The target was a bacterial DNA-binding ferritin-like protein of the Dps family.

Target sequence: MSISTFISKVIGDKTQWRQYKARAKQLPPSYRTALEALERYLTYFGTGGDGTAMYADLVDLFEQSAANQTPIRQIVGEDPVEFIEAFVRNYPKGQWILRERERLTNALARAAEEQAKSV

Starting minibinder: SLSEDERIIIISARLYSVGEKAAEETGNEEVYNNALDQLIAFMFYALDQAEGGGMEAVDKVFSRLERMLLDKIREGLN

Modelled complex:
Amino acid sequence: MSISTFISKVIGDKTQWRQYKARAKQLPPSYRTALEALERYLTYFGTGGDGTAMYADLVDLFEQSAANQTPIRQIVGEDPVEFIEAFVRNYPKGQWILRERERLTNALARAAEEQAKSV
Amino acid sequence: SLSEDERIIIISARLYSVGEKAAEETGNEEVYNNALDQLIAFMFYALDQAEGGGMEAVDKVFSRLERMLLDKIREGLN
């Protein structure tokens, strides 16, 4: 990935982030408070995600729940950490790990082939 | 002072440089690229929390991101 490609991605993601924040600010106060707490957790202690796409899906959920008057406890359950970690599993954190596992497998295959050639 | 875009570009360029050096030292560009992608939302969040729009704020946000980048690269390399 080039530096210009990375910067272009970051600028594009800024627009998505600003749209997410604007939508979050329009939530009824209790839903906004809950979403902002989840946002903080994801940002400081999250273990993955696809830049800003995960936040868009999170605010989609809260908008739909607020429109349906779904109680916050019904959204997140008894353990909000368990909720948010389960939510994150729907994003390609495992893709990154799977690619690293594949990279290791291929590197050792290449090393074994090089050794066989020297025989 | 600096505009929002100027702050984002400065931090992004610096973070990219740190990660590129780490990728050369480890020989693993994909771990580095994935770590960079994971920090984009934190950059926006941290800039929103920062006081002021000058280089001091940029430096503080970058220092935090640099540490997080290197930690995430270490996790990916195991």

Nothing was measured in the laboratory; all structures and effects on binding were computed predictions.

Step 1, S12→L + E30→Y in the starting binder, was predicted to impair binding. On helix 1, leucine extended serine's contact with target F6 to I7 and V10, while the helix 2 tyrosine reached target W96 and E100. However, binder I40 lost target K9 and D13, and binder A41 lost target W17, suggesting that the added bulk unseated helix 2. The starting design remained the parent.

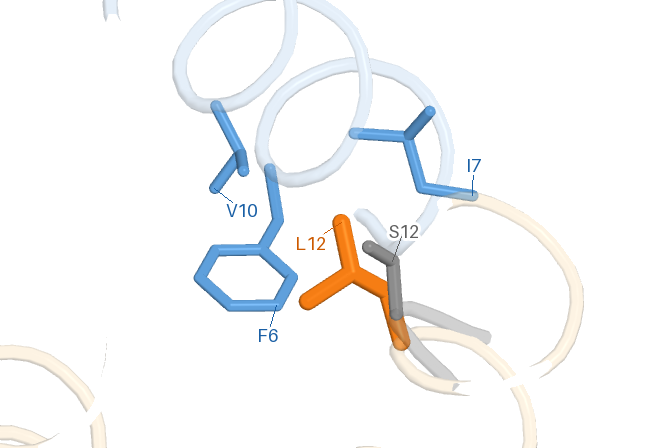
S12→L beside target F6, I7 and V10, with the old side chain gray, the new one orange and target residues blue. Only one of the repeated predictions is pictured each time, with dashes for its possible hydrogen bonds; a bond that most other predictions lack is treated as absent in the text.

Step 2, V31→G + R64→I, was predicted to leave binding essentially unchanged and was not kept. Glycine gave up valine's contact from helix 2 to target W96, and isoleucine on helix 3 lost arginine's faint contact with target Y44. Binder Q38 picked up target W96, possibly compensating.

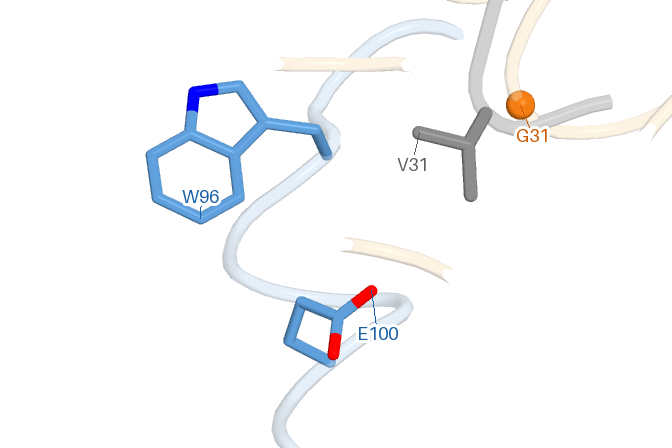
V31→G near target W96 and E100.

Step 3 made the single mutation F42→P, which was predicted to improve binding. The helix 2 phenylalanine had rested against target T43 and Y44; proline retained only T43. Binder Q38 gained target G94, while binder D48 lost its salt bridge to target R18. These contacts did not explain the gain, though removing a bulky ring or bending the helix may have eased the fit. This variant became the parent.

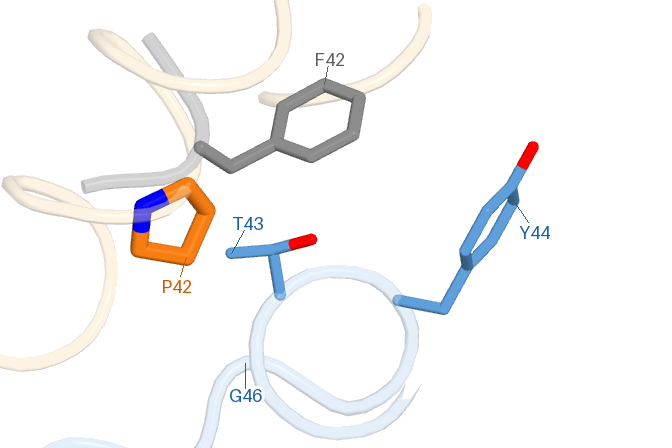
F42→P with target T43, Y44 and G46.

In step 4, R64→E + E66→K was predicted to be harmless but no help. On helix 3, glutamate replaced arginine's packing against target Y44 with a hydrogen bond, while position 66 stayed out of the interface. Binder D48 regained its salt bridge, perhaps offset by the loss of binder K72's hydrogen bond to the target G46 backbone. The parent was retained.

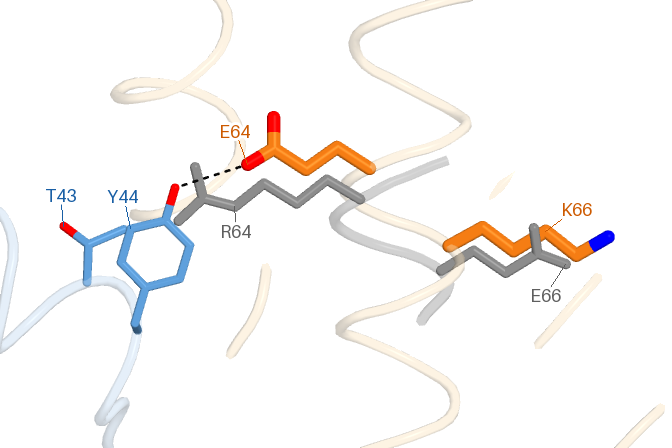
R64→E + E66→K with target T43 and Y44.

Step 5, A13→T + I40→V, had little predicted effect on binding and was set aside. Threonine on helix 1 settled against target I3, which alanine had only grazed. On helix 2, the shorter valine kept target D13 but let go of F6, K9, V10 and G51. Gains elsewhere, including binder E30 against target W96, may have balanced that loss.

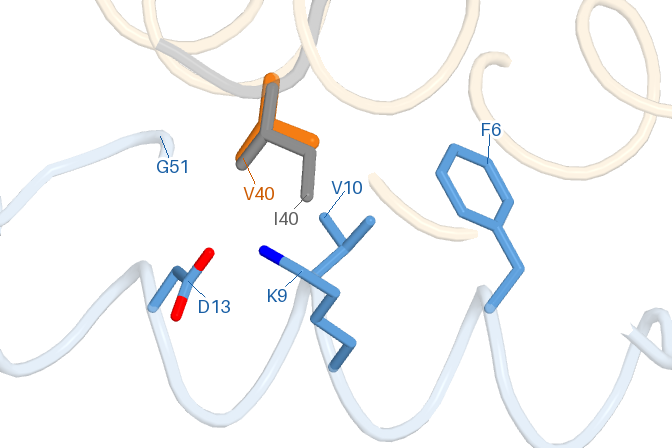
I40→V with target F6, K9, V10, D13 and G51.

Step 6 combined Y32→K + R64→E and was predicted to be helpful. Lysine on helix 2 brushed target M1, where tyrosine had made no lasting contact, and binder L36 also reached that methionine. Glutamate added a hydrogen bond to target Y44 while preserving the packing there. Since R64→E had also appeared in the neutral step 4, the gain could not be assigned to it alone. Both mutations were carried forward.

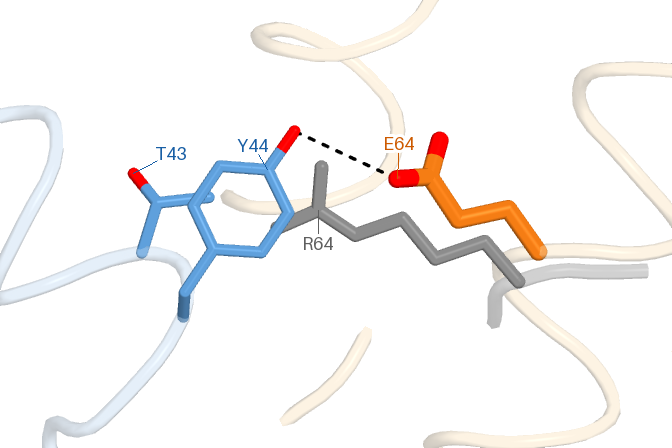
R64→E beside target T43 and Y44.

Step 7, S12→T + K32→L, was predicted to be harmful and was dropped. Threonine added target I7 and V10 to the F6 contact, but binder I9 and I8 lost those same residues, respectively. Leucine at 32 no longer grazed target M1. A larger residue at 12 may have displaced its helix 1 neighbours instead of adding useful packing.

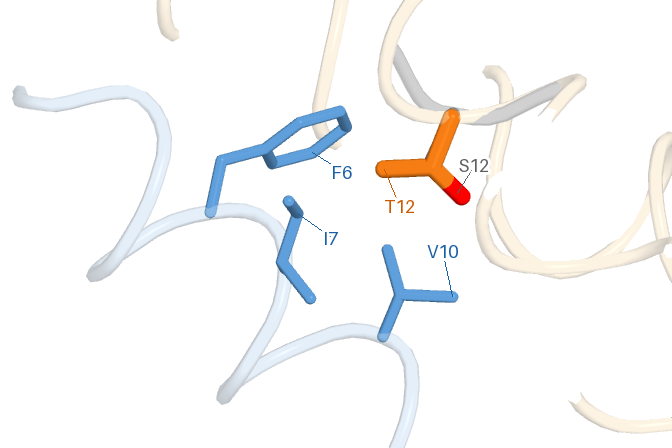
S12→T with target F6, I7 and V10.

For step 8, I8→M + E64→D, predicted binding was about the same, and the parent stood. Methionine on helix 1 kept target V10 and K14 and added I11, while the shorter aspartate lost target Y44 altogether. Either the effects cancelled, or the hydrogen bond from position 64 mattered little.

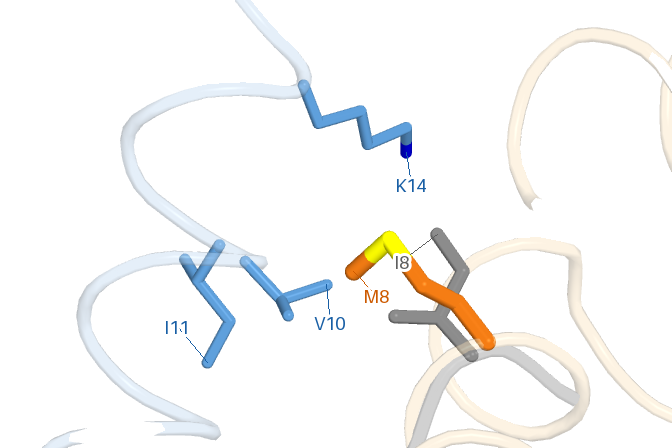
I8→M with target V10, I11 and K14.

Step 9 introduced F44→Y + A46→L on helix 2 and was predicted to improve binding. The binder's new tyrosine still lay against target V10, D13, K14 and W17, losing T52 but gaining a hydrogen bond to the V10 backbone. Leucine made glancing contact with the target's own Y44, which alanine had not reached. Either mutation could have contributed, and the pair entered the parent.

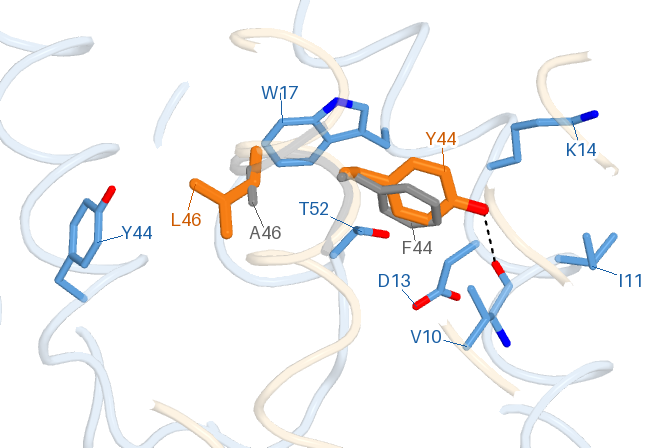
F44→Y + A46→L with target V10, D13, K14, W17, Y44 and T52.

Step 10, Q38→H + I40→F, was predicted to impair binding severely. Histidine on helix 2 loosened glutamine's contact with target T47. Phenylalanine spread to target M1, G49 and D50, but both it and binder Y44 lost target D13. The ring may have been too large for a site that had accepted isoleucine and valine, although histidine's share was unknown. Neither mutation was kept.

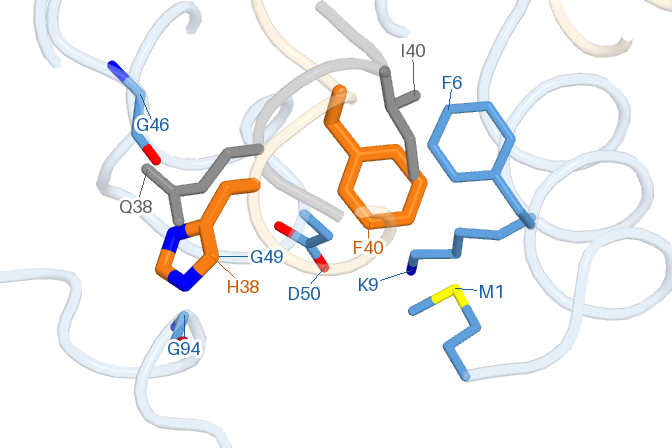
Q38→H + I40→F with target M1, F6, K9, G49, D50 and G94.

In step 11, L46→I alone was predicted to be harmless. Isoleucine sat more fully against target Y44 than leucine had, and binder Y45 regained that residue, while binder I8 lost target V10. Either aliphatic side chain seemed adequate beside the target's aromatic ring, and the parent kept leucine.

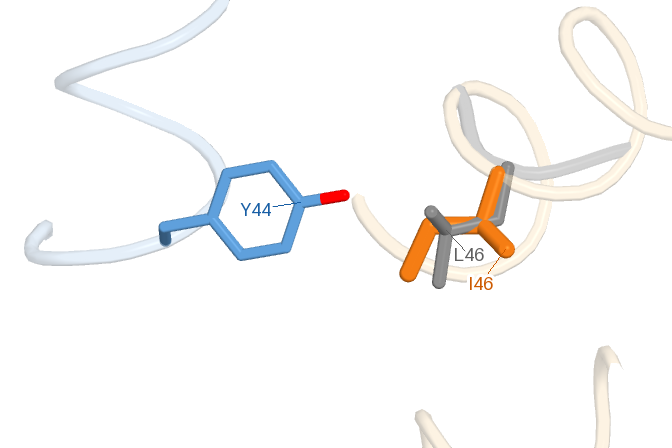
L46→I beside target Y44.

Step 12, E4→M, was predicted to be neutral and was not adopted. In the parent, this glutamate near the start of helix 1 only skimmed target K14 and R18, and methionine made no persistent contact. Its charge apparently contributed little in this setting.

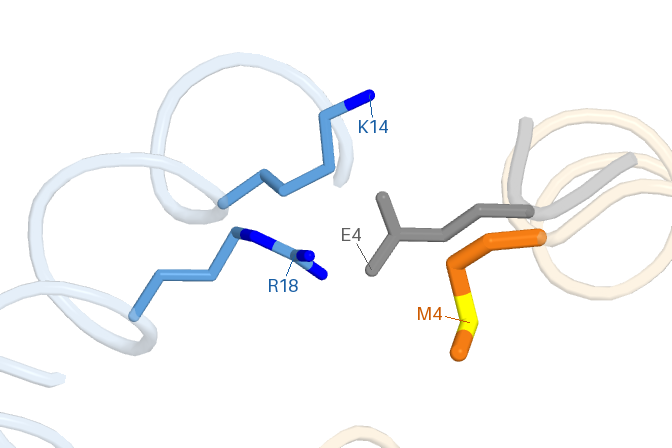
E4→M near target K14 and R18.

Step 13 paired D5→M + Y16→R on helix 1 and was predicted to be very harmful. Methionine traded aspartate's salt bridge with target K14 for contact with I11. Arginine preserved tyrosine's hydrogen bond to the target M1 backbone and its contacts with S2, I3 and F6. Meanwhile, binder I8 and I9 came away from target I7, V10 and I11. Losing the charge pair, or placing a charge beside nonpolar residues, may have loosened the helix. The parent was unchanged.

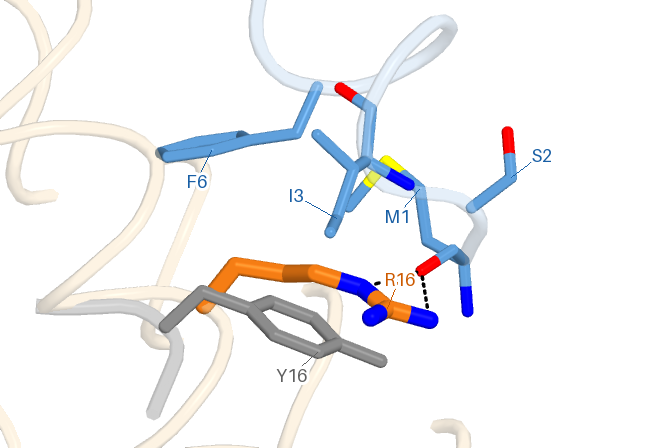
Y16→R with target M1, S2, I3 and F6.

Step 14, I8→W + Y45→Q, was predicted to impair binding greatly and was discarded. In the parent, binder I8 had met target V10 and I11, and binder Y45 on helix 2 had covered target W17, E39, R40 and T43. The variant could not be placed reliably on the target, so its contacts were unknown. Crowding at 8 and loss of the aromatic surface at 45 were both plausible causes.

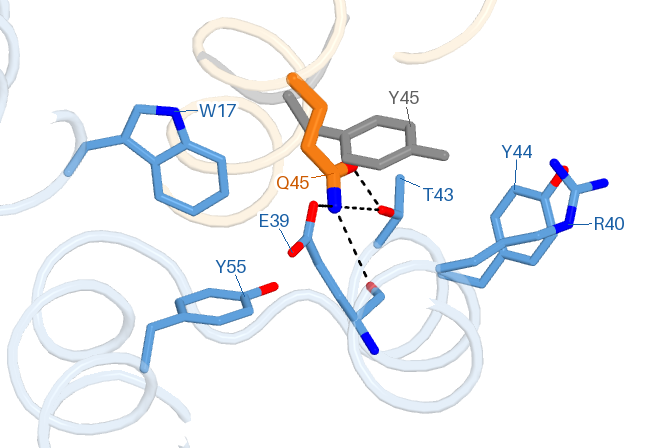
Y45→Q with target W17, E39, R40 and T43.

With step 15, Y16→F + Y44→F, predicted binding hardly moved. Removing the hydroxyls eliminated the hydrogen bonds to the target M1 and V10 backbones, yet both rings kept their packing. This suggested that the rings mattered more than the hydroxyls, and cautioned against crediting step 9 to its hydrogen bond. The tyrosines stayed in the parent.

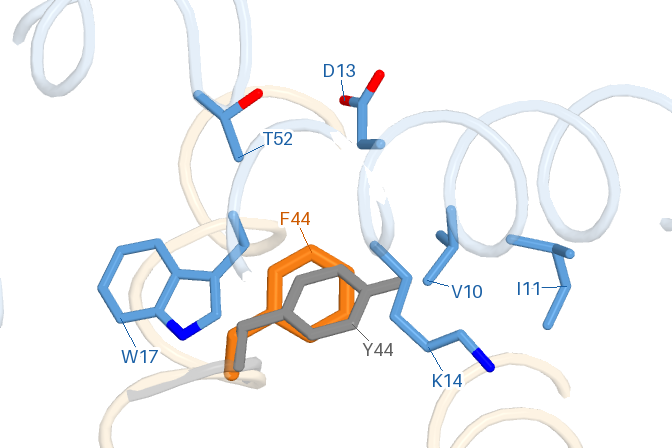
Binder Y44→F with target V10, D13, K14, W17 and T52.

Step 16, L36→F + Y44→V, was predicted to be highly harmful and was not retained. On helix 2, phenylalanine kept leucine's contact with target F6 but lost M1. Valine still met target V10, D13 and W17, but lost K14 and the backbone hydrogen bond, and binder A41 left target Y55. Given step 15, the missing ring was a likelier cause than the missing bond, though bulk at 36 may also have hurt.

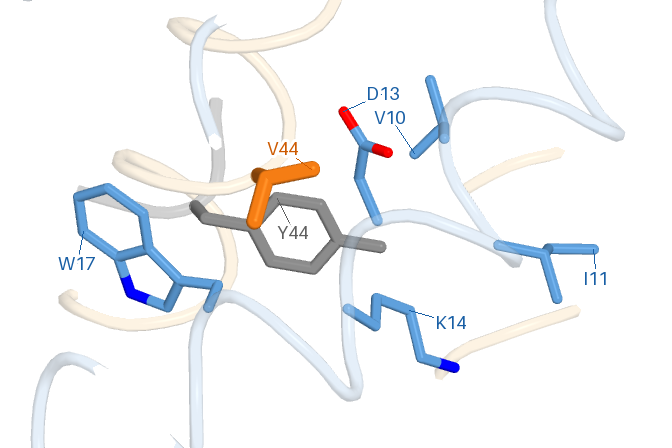
Binder Y44→V with target V10, D13, K14 and W17.

Step 17, S12→Y + A41→H, was predicted to impair binding. Tyrosine added target V10 to serine's F6 contact, and histidine on helix 2 added target G51 to alanine's contacts with W17, T52 and Y55. In exchange, binder I9 lost target I7, and binder N33 and L36 lost target M1. Enlarging these small residues probably disturbed the surrounding fit, and the parent stood.

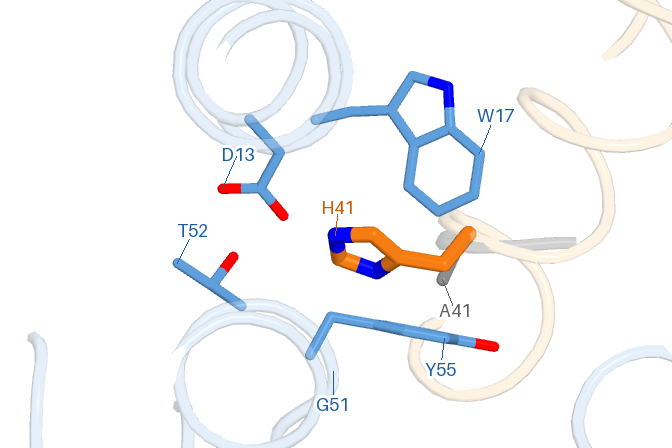
A41→H with target W17, G51, T52 and Y55.

The best design was the parent established at step 9, carrying Y32→K + F42→P + F44→Y + A46→L + R64→E. It was predicted to bind far better than the starting design.

Final sequence: SLSEDERIIIISARLYSVGEKAAEETGNEEVKNNALDQLIAPMYYLLDQAEGGGMEAVDKVFSELERMLLDKIREGLN

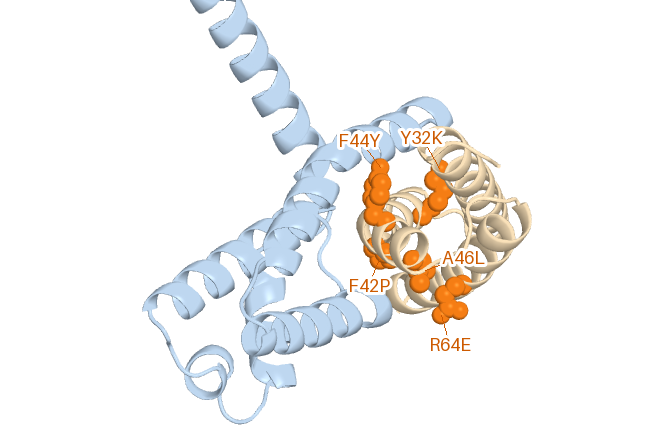
The final complex, with the target pale blue, the binder pale orange and side chains that differ from the start as orange spheres.

Overall, the predictions favored a binder that covered the target's nonpolar helical face at I3, F6, I7, V10, I11 and W17. On binder helix 2, that meant tyrosine or phenylalanine at 44 and tyrosine at 45, both against target W17, with medium aliphatic residues at 36 and 40 near target F6. Proline at binder 42 was the only mutation predicted to help on its own. On binder helix 1, the favored arrangement had an aromatic ring at 16, aliphatic residues at 8 and 9, and aspartate at 5 opposite target K14. Binder position 46 accepted leucine or isoleucine, and positions 4 and 64 appeared tolerant.

The predictions disfavored variants that enlarged binder S12 or A41, put aromatic bulk at 8, 36 or 40, removed the ring at 44 or 45, or replaced D5 while making 16 basic. Each of those warnings came from paired mutations, with the most consistent evidence at position 12, where every larger residue accompanied a predicted loss. Preserving the fit of both helices generally fared better than adding contacts through larger side chains.